The starting design was a nanobody (VHH) directed at a DUF5348 domain-containing protein from Eubacteriales.

Target sequence: MKKALQIEYEPERDRLTLDGWDIHCGQPLEVLLPDQLNGGTWREISIEYSYAKGWYIPGHQEVNPIGLWAREREV

Starting design: QVQLQESGGGLVQPGGSLRLSCAASGRTSGIVYMSWFRQAPGKEREFVAVAGSNNFPIFYADSVQGRFTVSRDDAKNTVYLQMNSLKPEDTAVYYCAIIILRSDGSLEWYWGQGTQVTVSA

In silico complex, binder last:
Amino acid sequence: MKKALQIEYEPERDRLTLDGWDIHCGQPLEVLLPDQLNGGTWREISIEYSYAKGWYIPGHQEVNPIGLWAREREV
Amino acid sequence: QVQLQESGGGLVQPGGSLRLSCAASGRTSGIVYMSWFRQAPGKEREFVAVAGSNNFPIFYADSVQGRFTVSRDDAKNTVYLQMNSLKPEDTAVYYCAIIILRSDGSLEWYWGQGTQVTVSA
Repeated sequence: MKKALQIEYEPERDRLTLDGWDIHCGQPLEVLLPDQLNGGTWREISIEYSYAKGWYIPGHQEVNPIGLWAREREV
Repeated sequence: QVQLQESGGGLVQPGGSLRLSCAASGRTSGIVYMSWFRQAPGKEREFVAVAGSNNFPIFYADSVQGRFTVSRDDAKNTVYLQMNSLKPEDTAVYYCAIIILRSDGSLEWYWGQGTQVTVSA
């Protein structure tokens, strides 16, 4: 069952977590992003890391992943 | 049931300022995004600004970037739009909109009735 939770950051480990589990680069997630037509929508994304930016979402680099509502992709 | 009440619209001269407010009441648990849209006569409604919880993330339409500031007071379930350096093309009905994420994962959308902003000499 997909449950939506906010992405958390553990600064001591420099890790993002969802429901207490580490999020890995390339792991597919759905996040609730602002949508300029409807005010918000679930989008399938992955989270990546670069030394210049830290944790980010490709294609949505203006959005910090920390605090976004996310859920595992349903299969 | 959620109700949205916009206020703060009015008539202003070019270069002037206005501050809009929108308060949400009712079943407001789970508000994720609070947004401003606007619709000028004869045009489609367009996005203006959005604020997430605790004022993050924040985005603006290109046409208002640098002139408008959106902010939220989450304790009051209220979003604000500070509009500076107003231009005649900012004339429109401004709508508040919110997205609520319910505990079952469903999204609910609510729109206000709008407040008129008129910028003319």

Residues are numbered sequentially along each chain, not by an antibody scheme. All structures and changes in binding described here were computed rather than measured.

The nanobody lay across the target's L32 to W42 stretch. In CDR1, V32 met target L32 and W69, while Y33 covered target L32, L33 and P34 and hydrogen-bonded to the L32 backbone. CDR2 residues V50, F56, P57 and F59 gathered around target P34 and E62 to N64, and framework F37 and F47 flanked target Q36. In CDR3, I99 and W109 rested on target N38 to G40, and L101 and L107 on the hydrophobic patch of target L32, W42 and W69. Each variant was compared with the parent sequence, meaning the best design up to that point.

## Variant 1

With S35->E + G105->R, predicted binding was weaker. S35 in CDR1 had only grazed target G39, and G105 in CDR3 lay at the edge of target W42 and R71. The variant could not be placed reliably, so its contacts are unknown. Glutamate may have crowded the interface, or arginine may have been repelled by target R71.

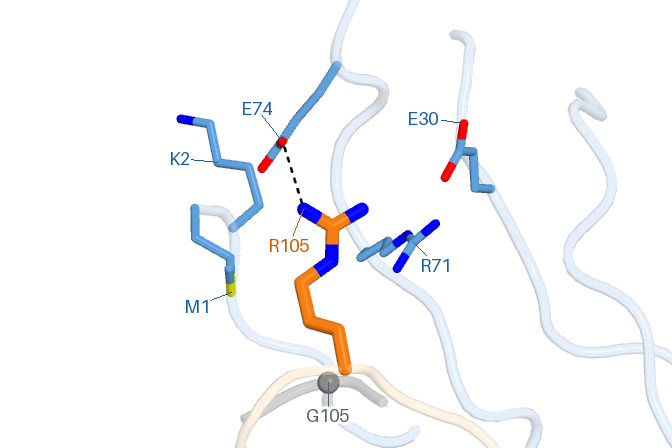
G105->R near target M1, K2, E30, R71 and E74, with the old side chain in gray, the new one in orange and target residues in blue. Only one of the repeated predictions is pictured each time, with dashes for its possible hydrogen bonds; the text follows the consensus of the predictions, so the two can differ.

## Variant 2

V32->S + Y33->A ranked far lower, and no dependable binding mode emerged. The two replacements shrank the CDR1 side chains that had covered target L32 to P34 and W69. Serine and alanine probably offered too little nonpolar surface for this patch.

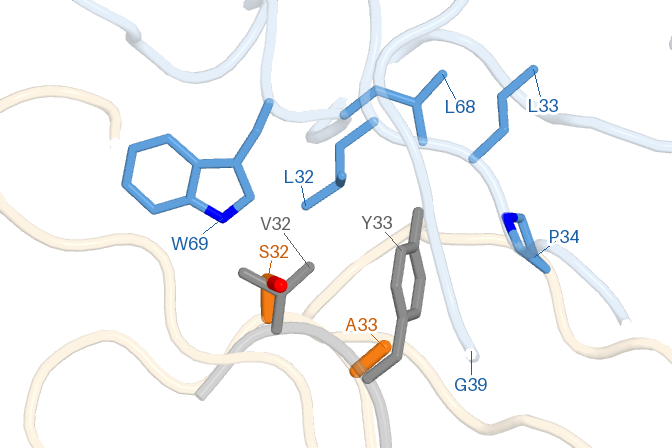
V32->S + Y33->A beside target L32, L33, P34, G39, L68 and W69.

## Variant 3

Y33->H + L107->D was predicted to diminish binding, and the placement became uncertain. Histidine put a smaller, more polar ring where tyrosine had met target L32 to P34. Aspartate brought a charge to a position facing target L32 and W42, where shedding water would plausibly be costly.

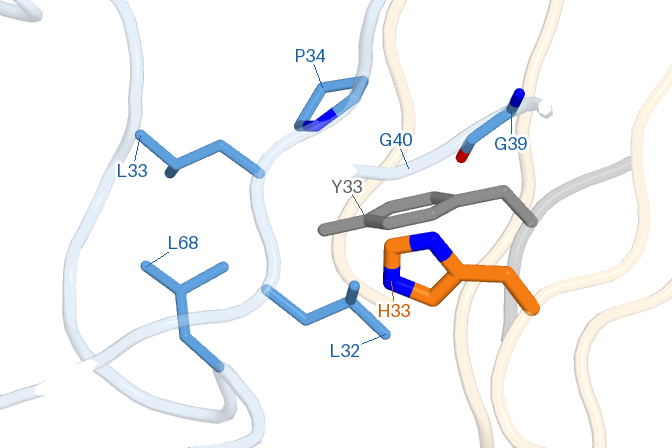
Y33->H with target L32, L33, P34, G39, G40 and L68.

## Variant 4

Predicted binding was much weaker for Y33->N + L101->F, with no trustworthy model of the complex. Asparagine could still donate a hydrogen bond but lacked the ring that had covered target L32 to P34. Phenylalanine may also have been too bulky for the leucine's place against target W42 and W69.

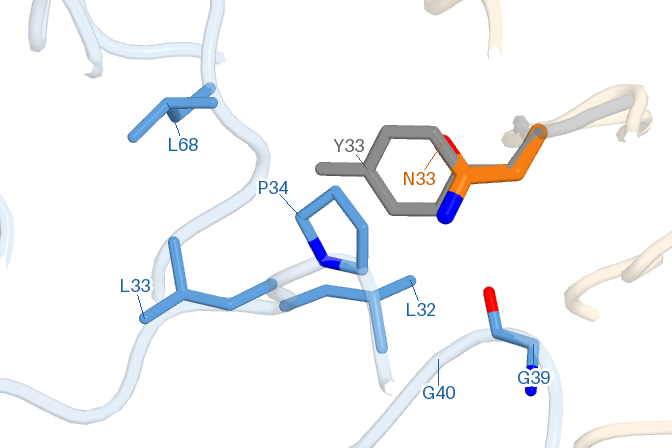
Y33->N, laid onto the parent's pose, with target L32, L33, P34, G39, G40 and L68.

## Variant 5

S35->N + L101->T ranked lower and did not settle into a clear position. Asparagine enlarged a residue close to target G39, and threonine shortened the one reaching target W42 and W69. Poorer cover of those tryptophans was a possible cause, though neither replacement was tested alone.

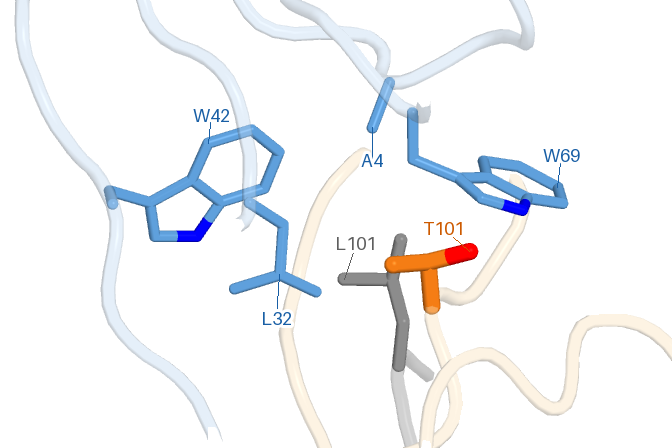
L101->T near target A4, L32, W42 and W69.

## Variant 6

The CDR3 pair L107->F + W109->R gave weaker predicted binding and an unresolved interface. L107 had fitted against target L32 and W42, and W109 had lain over target N38 and G39. Glycine leaves the backbone exposed to a flat ring, a fit that flexible, charged arginine may not have reproduced.

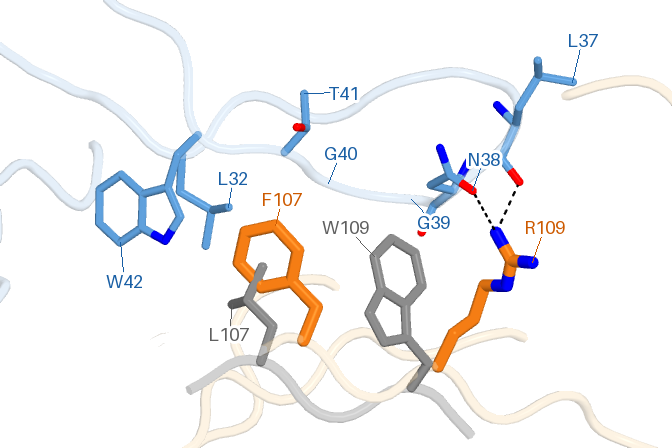
L107->F + W109->R with target L32 and L37 to W42.

## Variant 7

I99->P + G105->D was predicted to diminish binding sharply, leaving no reliable pose. Proline replaced the side chain resting on target G39 and G40, and aspartate replaced the glycine near target W42 and R71. Both restrict backbone geometry, so CDR3 may have lost its shape.

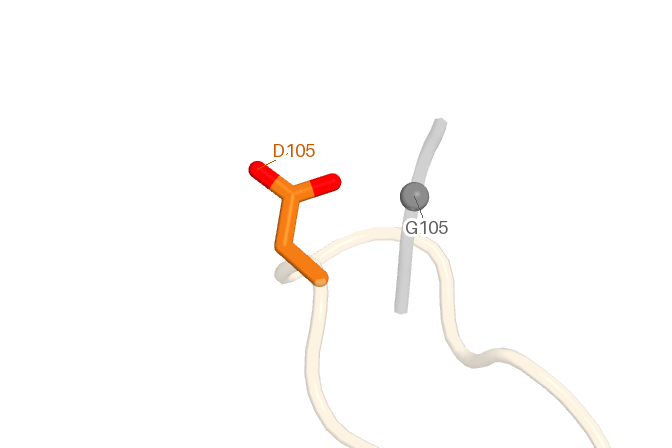
G105->D, laid onto the parent's pose, with no target residue close enough to be drawn.

## Variant 8

Y33->S + L107->F ranked far lower, and its position on the target was uncertain. Serine removed the ring facing target L32 to P34, while phenylalanine added bulk beside target L32 and W42. The large drop matched those seen with alanine or asparagine at binder position 33, suggesting that the ring mattered.

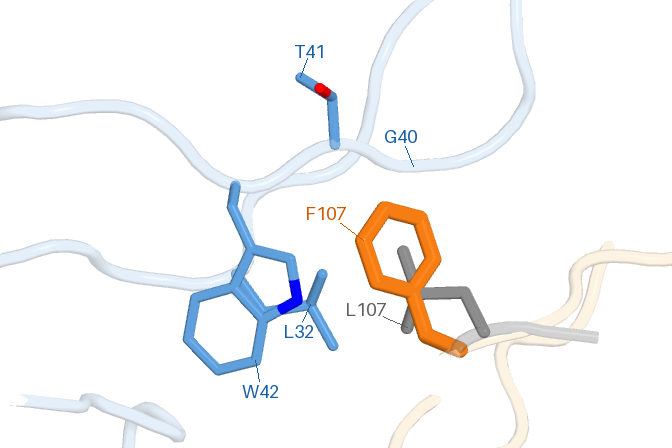
L107->F beside target L32, G40, T41 and W42.

## Variant 9

F59->V + L107->P left predicted binding essentially unchanged. F59 had met target P34, E62 and V63, whereas valine only brushed target P34 and D35. P107 kept the leucine's contacts with target L32 and W42 and added G40. Binder Y33 lost target L33 but gained a hydrogen bond to the target W69 backbone, so losses and gains may have balanced. The variant was not carried forward.

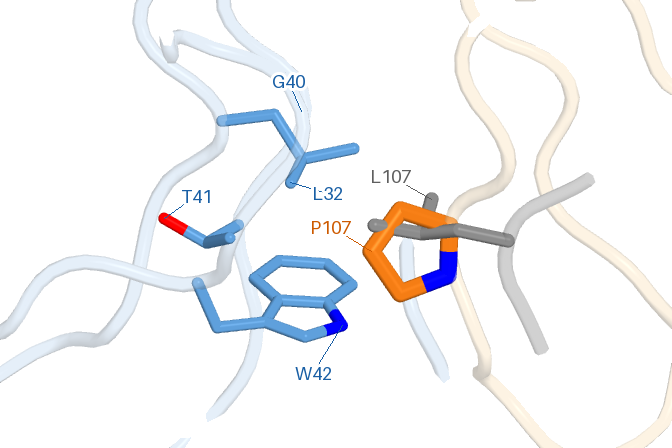
L107->P beside target L32, G40, T41 and W42.

## Variant 10

I99->N + W109->Y was predicted to boost binding. Where isoleucine had simply rested on target G39 and G40, N99 hydrogen-bonded to the backbone of target N38 and G40. Y109 kept the tryptophan's contact with target N38 and also bonded to the G40 backbone, while binder Y33 gained contact with both glycines. An amide and a hydroxyl appeared well suited to this exposed main chain. The variant became the parent sequence.

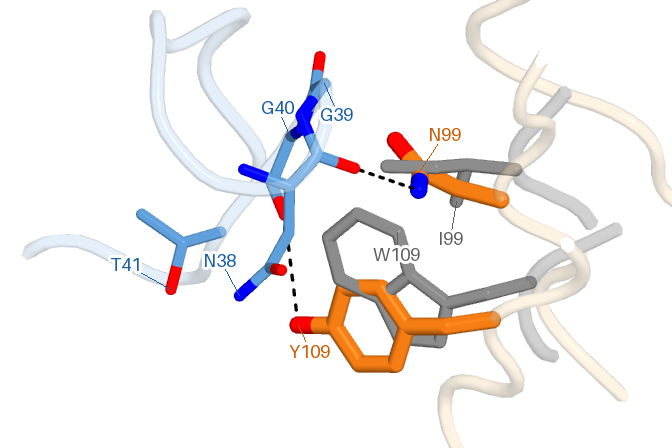
I99->N + W109->Y along target N38, G39, G40 and T41.

## Variant 11

Y33->F + N99->I ranked about level with the parent sequence, which was retained. F33 kept most of the tyrosine's contacts but lost the hydrogen bond to target L32. I99 traded backbone bonds for nonpolar contact with target G39 and G40, and binder P57 reached target L68. Either both replacements mattered little here, or their effects cancelled.

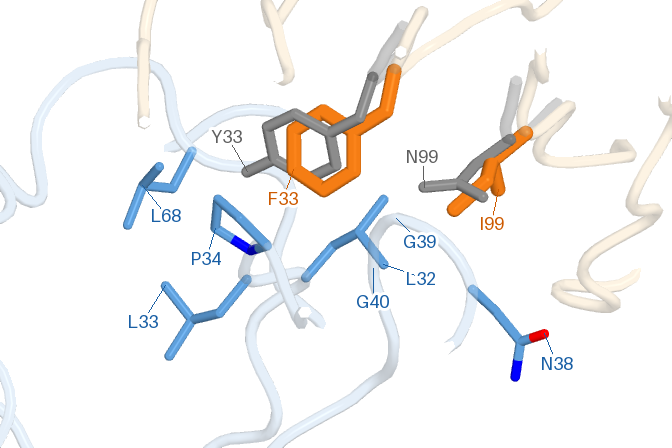
Y33->F + N99->I with target L32 to P34, N38 to G40 and L68.

## Variant 12

For Y33->A + L101->I, predicted binding was much weaker and the complex could not be modelled with confidence. Alanine gave up the ring spanning target L32 to P34, G39 and G40, and isoleucine moved the branch point of the side chain facing target W42 and W69. Ring loss was the likelier cause, given the earlier small residues at binder position 33.

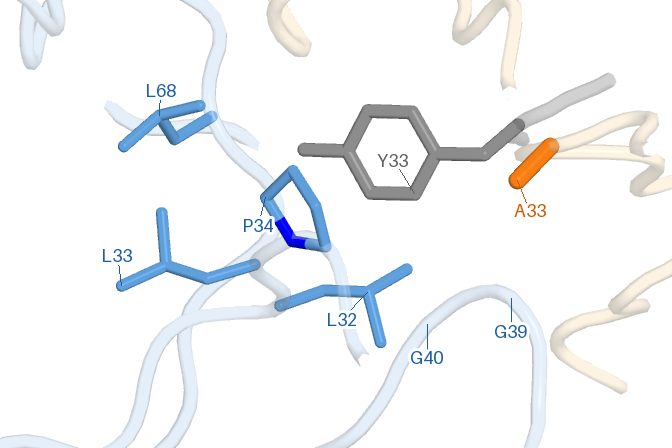
Y33->A with target L32, L33, P34, G39, G40 and L68.

## Variant 13

Y33->F + S53->W ranked far higher. F33 preserved the tyrosine's nonpolar contacts without its hydrogen bond. In CDR2, S53 had made no lasting contact, but W53 lay against target L68 and W69 and hydrogen-bonded to the target G67 backbone. Binder F56 shifted from target N64 to P34 and V63. The indole, a broad nonpolar surface with a hydrogen-bond donor, plausibly supplied much of the gain, although it was never tested alone. This variant became the parent sequence.

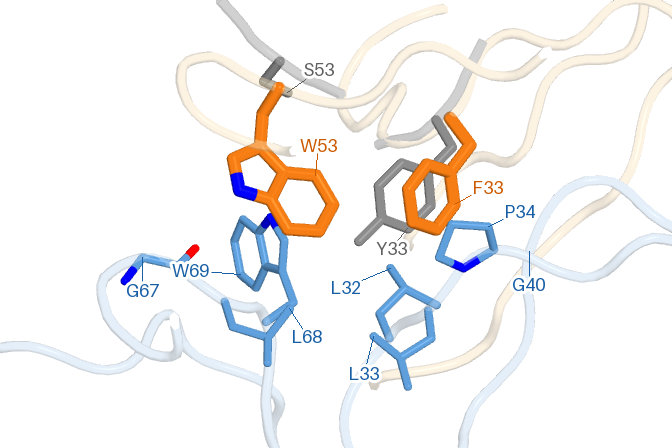
Y33->F + S53->W with target L32 to P34, G40 and G67 to W69.

## Variant 14

N99->T + Y109->L made predicted binding much weaker. T99 bonded to the target G39 backbone instead of N38 and G40, and L109 still touched target N38 but had no hydroxyl for G40. Framework F37 also lost target L37 to G39. Since variant 11 had tolerated the loss of N99 with Y109 present, the tyrosine may have been the more important of the two.

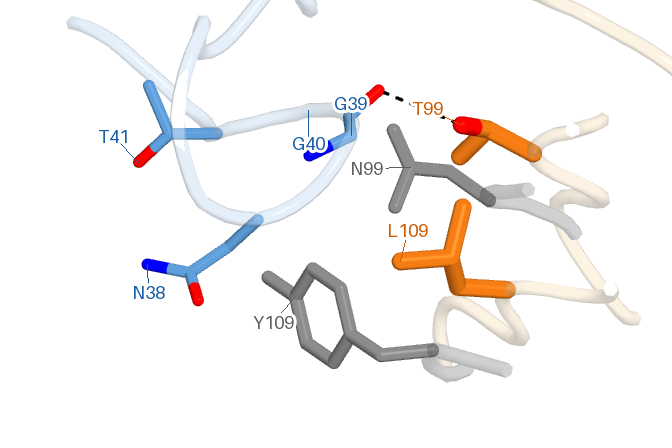
N99->T + Y109->L along target N38, G39, G40 and T41.

## Variant 15

F33->Y + D104->K was predicted to diminish binding greatly. Tyrosine regained its hydrogen bond to the target L32 backbone, but binder W53 lost its hold on target G67, L68 and W69. Position 104 in CDR3 remained peripheral, near target M1. The restored hydroxyl may have been incompatible with the seating of W53, though the charge reversal near target K2 could also have contributed.

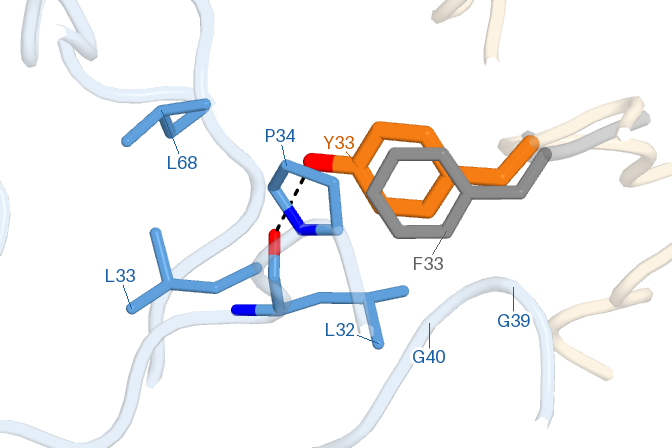
F33->Y with target L32, L33, P34, G39, G40 and L68.

## Variant 16

S35->N + F56->Y ranked lower. N35 made fuller contact with target G39. Y56 left target P34 and V63 and hydrogen-bonded to the backbone of target L32 and W69, while binder W53 lost target G67 and L68. The new bonds apparently did not make up for disturbing the tryptophan.

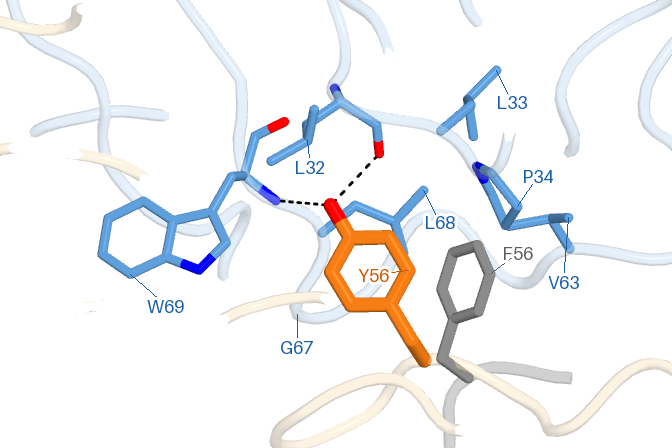
F56->Y with target L32 to P34, V63 and G67 to W69.

## Variant 17

Predicted binding was far weaker with F33->W + D104->M. W33 hydrogen-bonded to the target L32 backbone and reached target L68, while M104 stayed marginal near target M1. Binder W53 again lost target G67 to W69. The resemblance to variant 15 suggested that a larger, hydrogen-bonding ring at position 33 competed with W53, although both variants also removed D104.

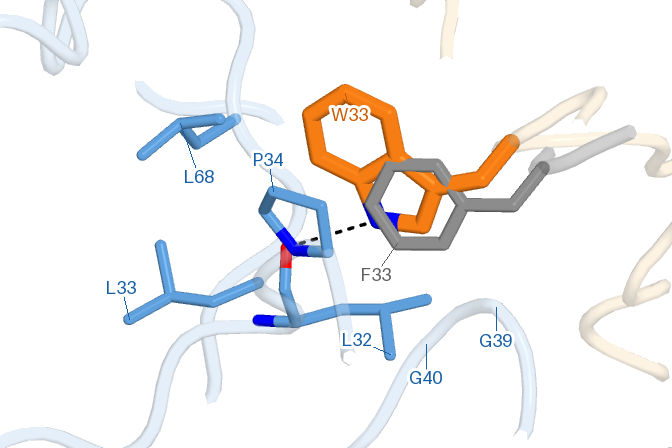
F33->W with target L32, L33, P34, G39, G40 and L68.

## Variant 18

P57->Y + L101->N ranked much lower and yielded no credible arrangement. Tyrosine replaced a compact proline next to target V63, possibly reshaping CDR2. Asparagine put a polar amide where leucine had met target A4, W42 and W69, probably a poor match for that hydrophobic surface.

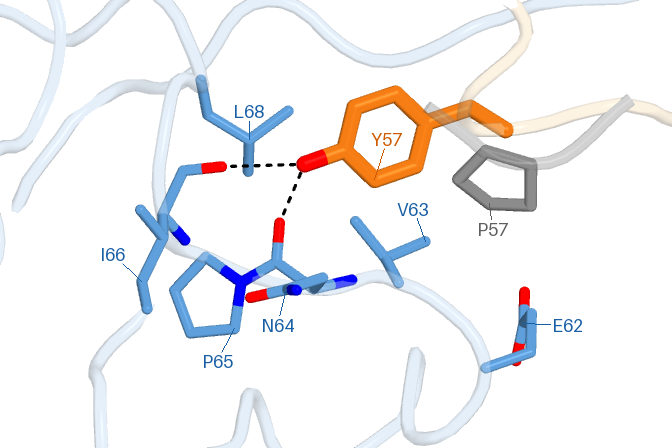
P57->Y near target E62 to I66 and L68.

## Variant 19

F33->L + L107->F was predicted to diminish binding strongly, and the nanobody shifted on the target. L33 of the binder kept only target L32, losing target L33, P34, G39 and G40. F107 met target L32, G40 and W42 in place of L32 and T41, while framework F37 and F47 slid toward target D35 and P34. Leucine seemed unable to span the surface that a ring had covered, though the bulkier F107 may have added to the shift.

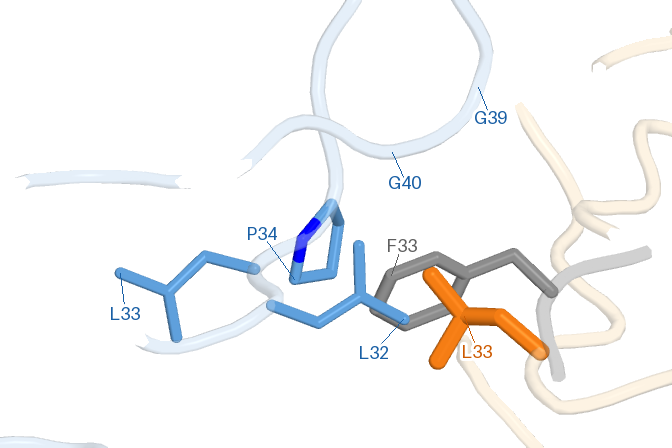
F33->L with target L32, L33, P34, G39 and G40.

## The resulting design

The best design was variant 13, carrying Y33->F + S53->W + I99->N + W109->Y. It ranked far higher than the starting design, and its interface was modelled with confidence.

Final sequence: QVQLQESGGGLVQPGGSLRLSCAASGRTSGIVFMSWFRQAPGKEREFVAVAGWNNFPIFYADSVQGRFTVSRDDAKNTVYLQMNSLKPEDTAVYYCAINILRSDGSLEYYWGQGTQVTVSA

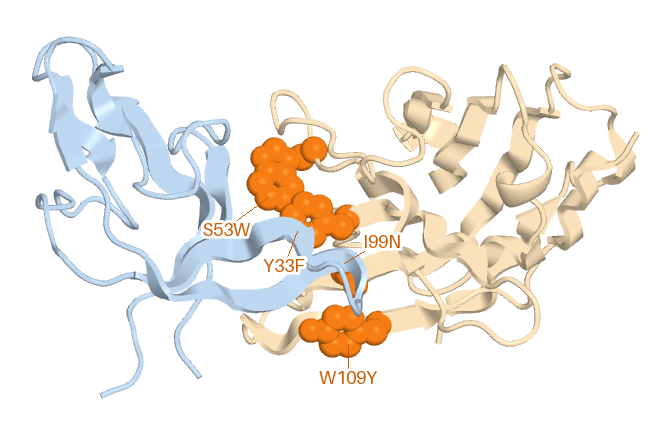
The whole final complex, with the target in pale blue, the binder in pale orange and side chains that differ from the start as orange spheres.

The predictions favored an aromatic ring at binder position 33, spanning target L32 to P34 and the two glycines, together with W53 on the target's G67 to W69 strand. With W53 present, phenylalanine was preferred at positions 33 and 56. The exposed backbone of target N38 to G40 suited hydrogen-bonding side chains, Y109 and, less certainly, N99. Nonpolar V32, L101 and L107 covered the patch around target L32, W42 and W69, and the backbone of binder G105 bonded to target W42 and R71.

Because replacements came in pairs, individual effects remained inferences. The predictions nevertheless argued against small residues at position 33, polar or charged ones against the hydrophobic patch, replacement of G105, and new hydrogen bonds to the target L32 backbone gained at the expense of W53.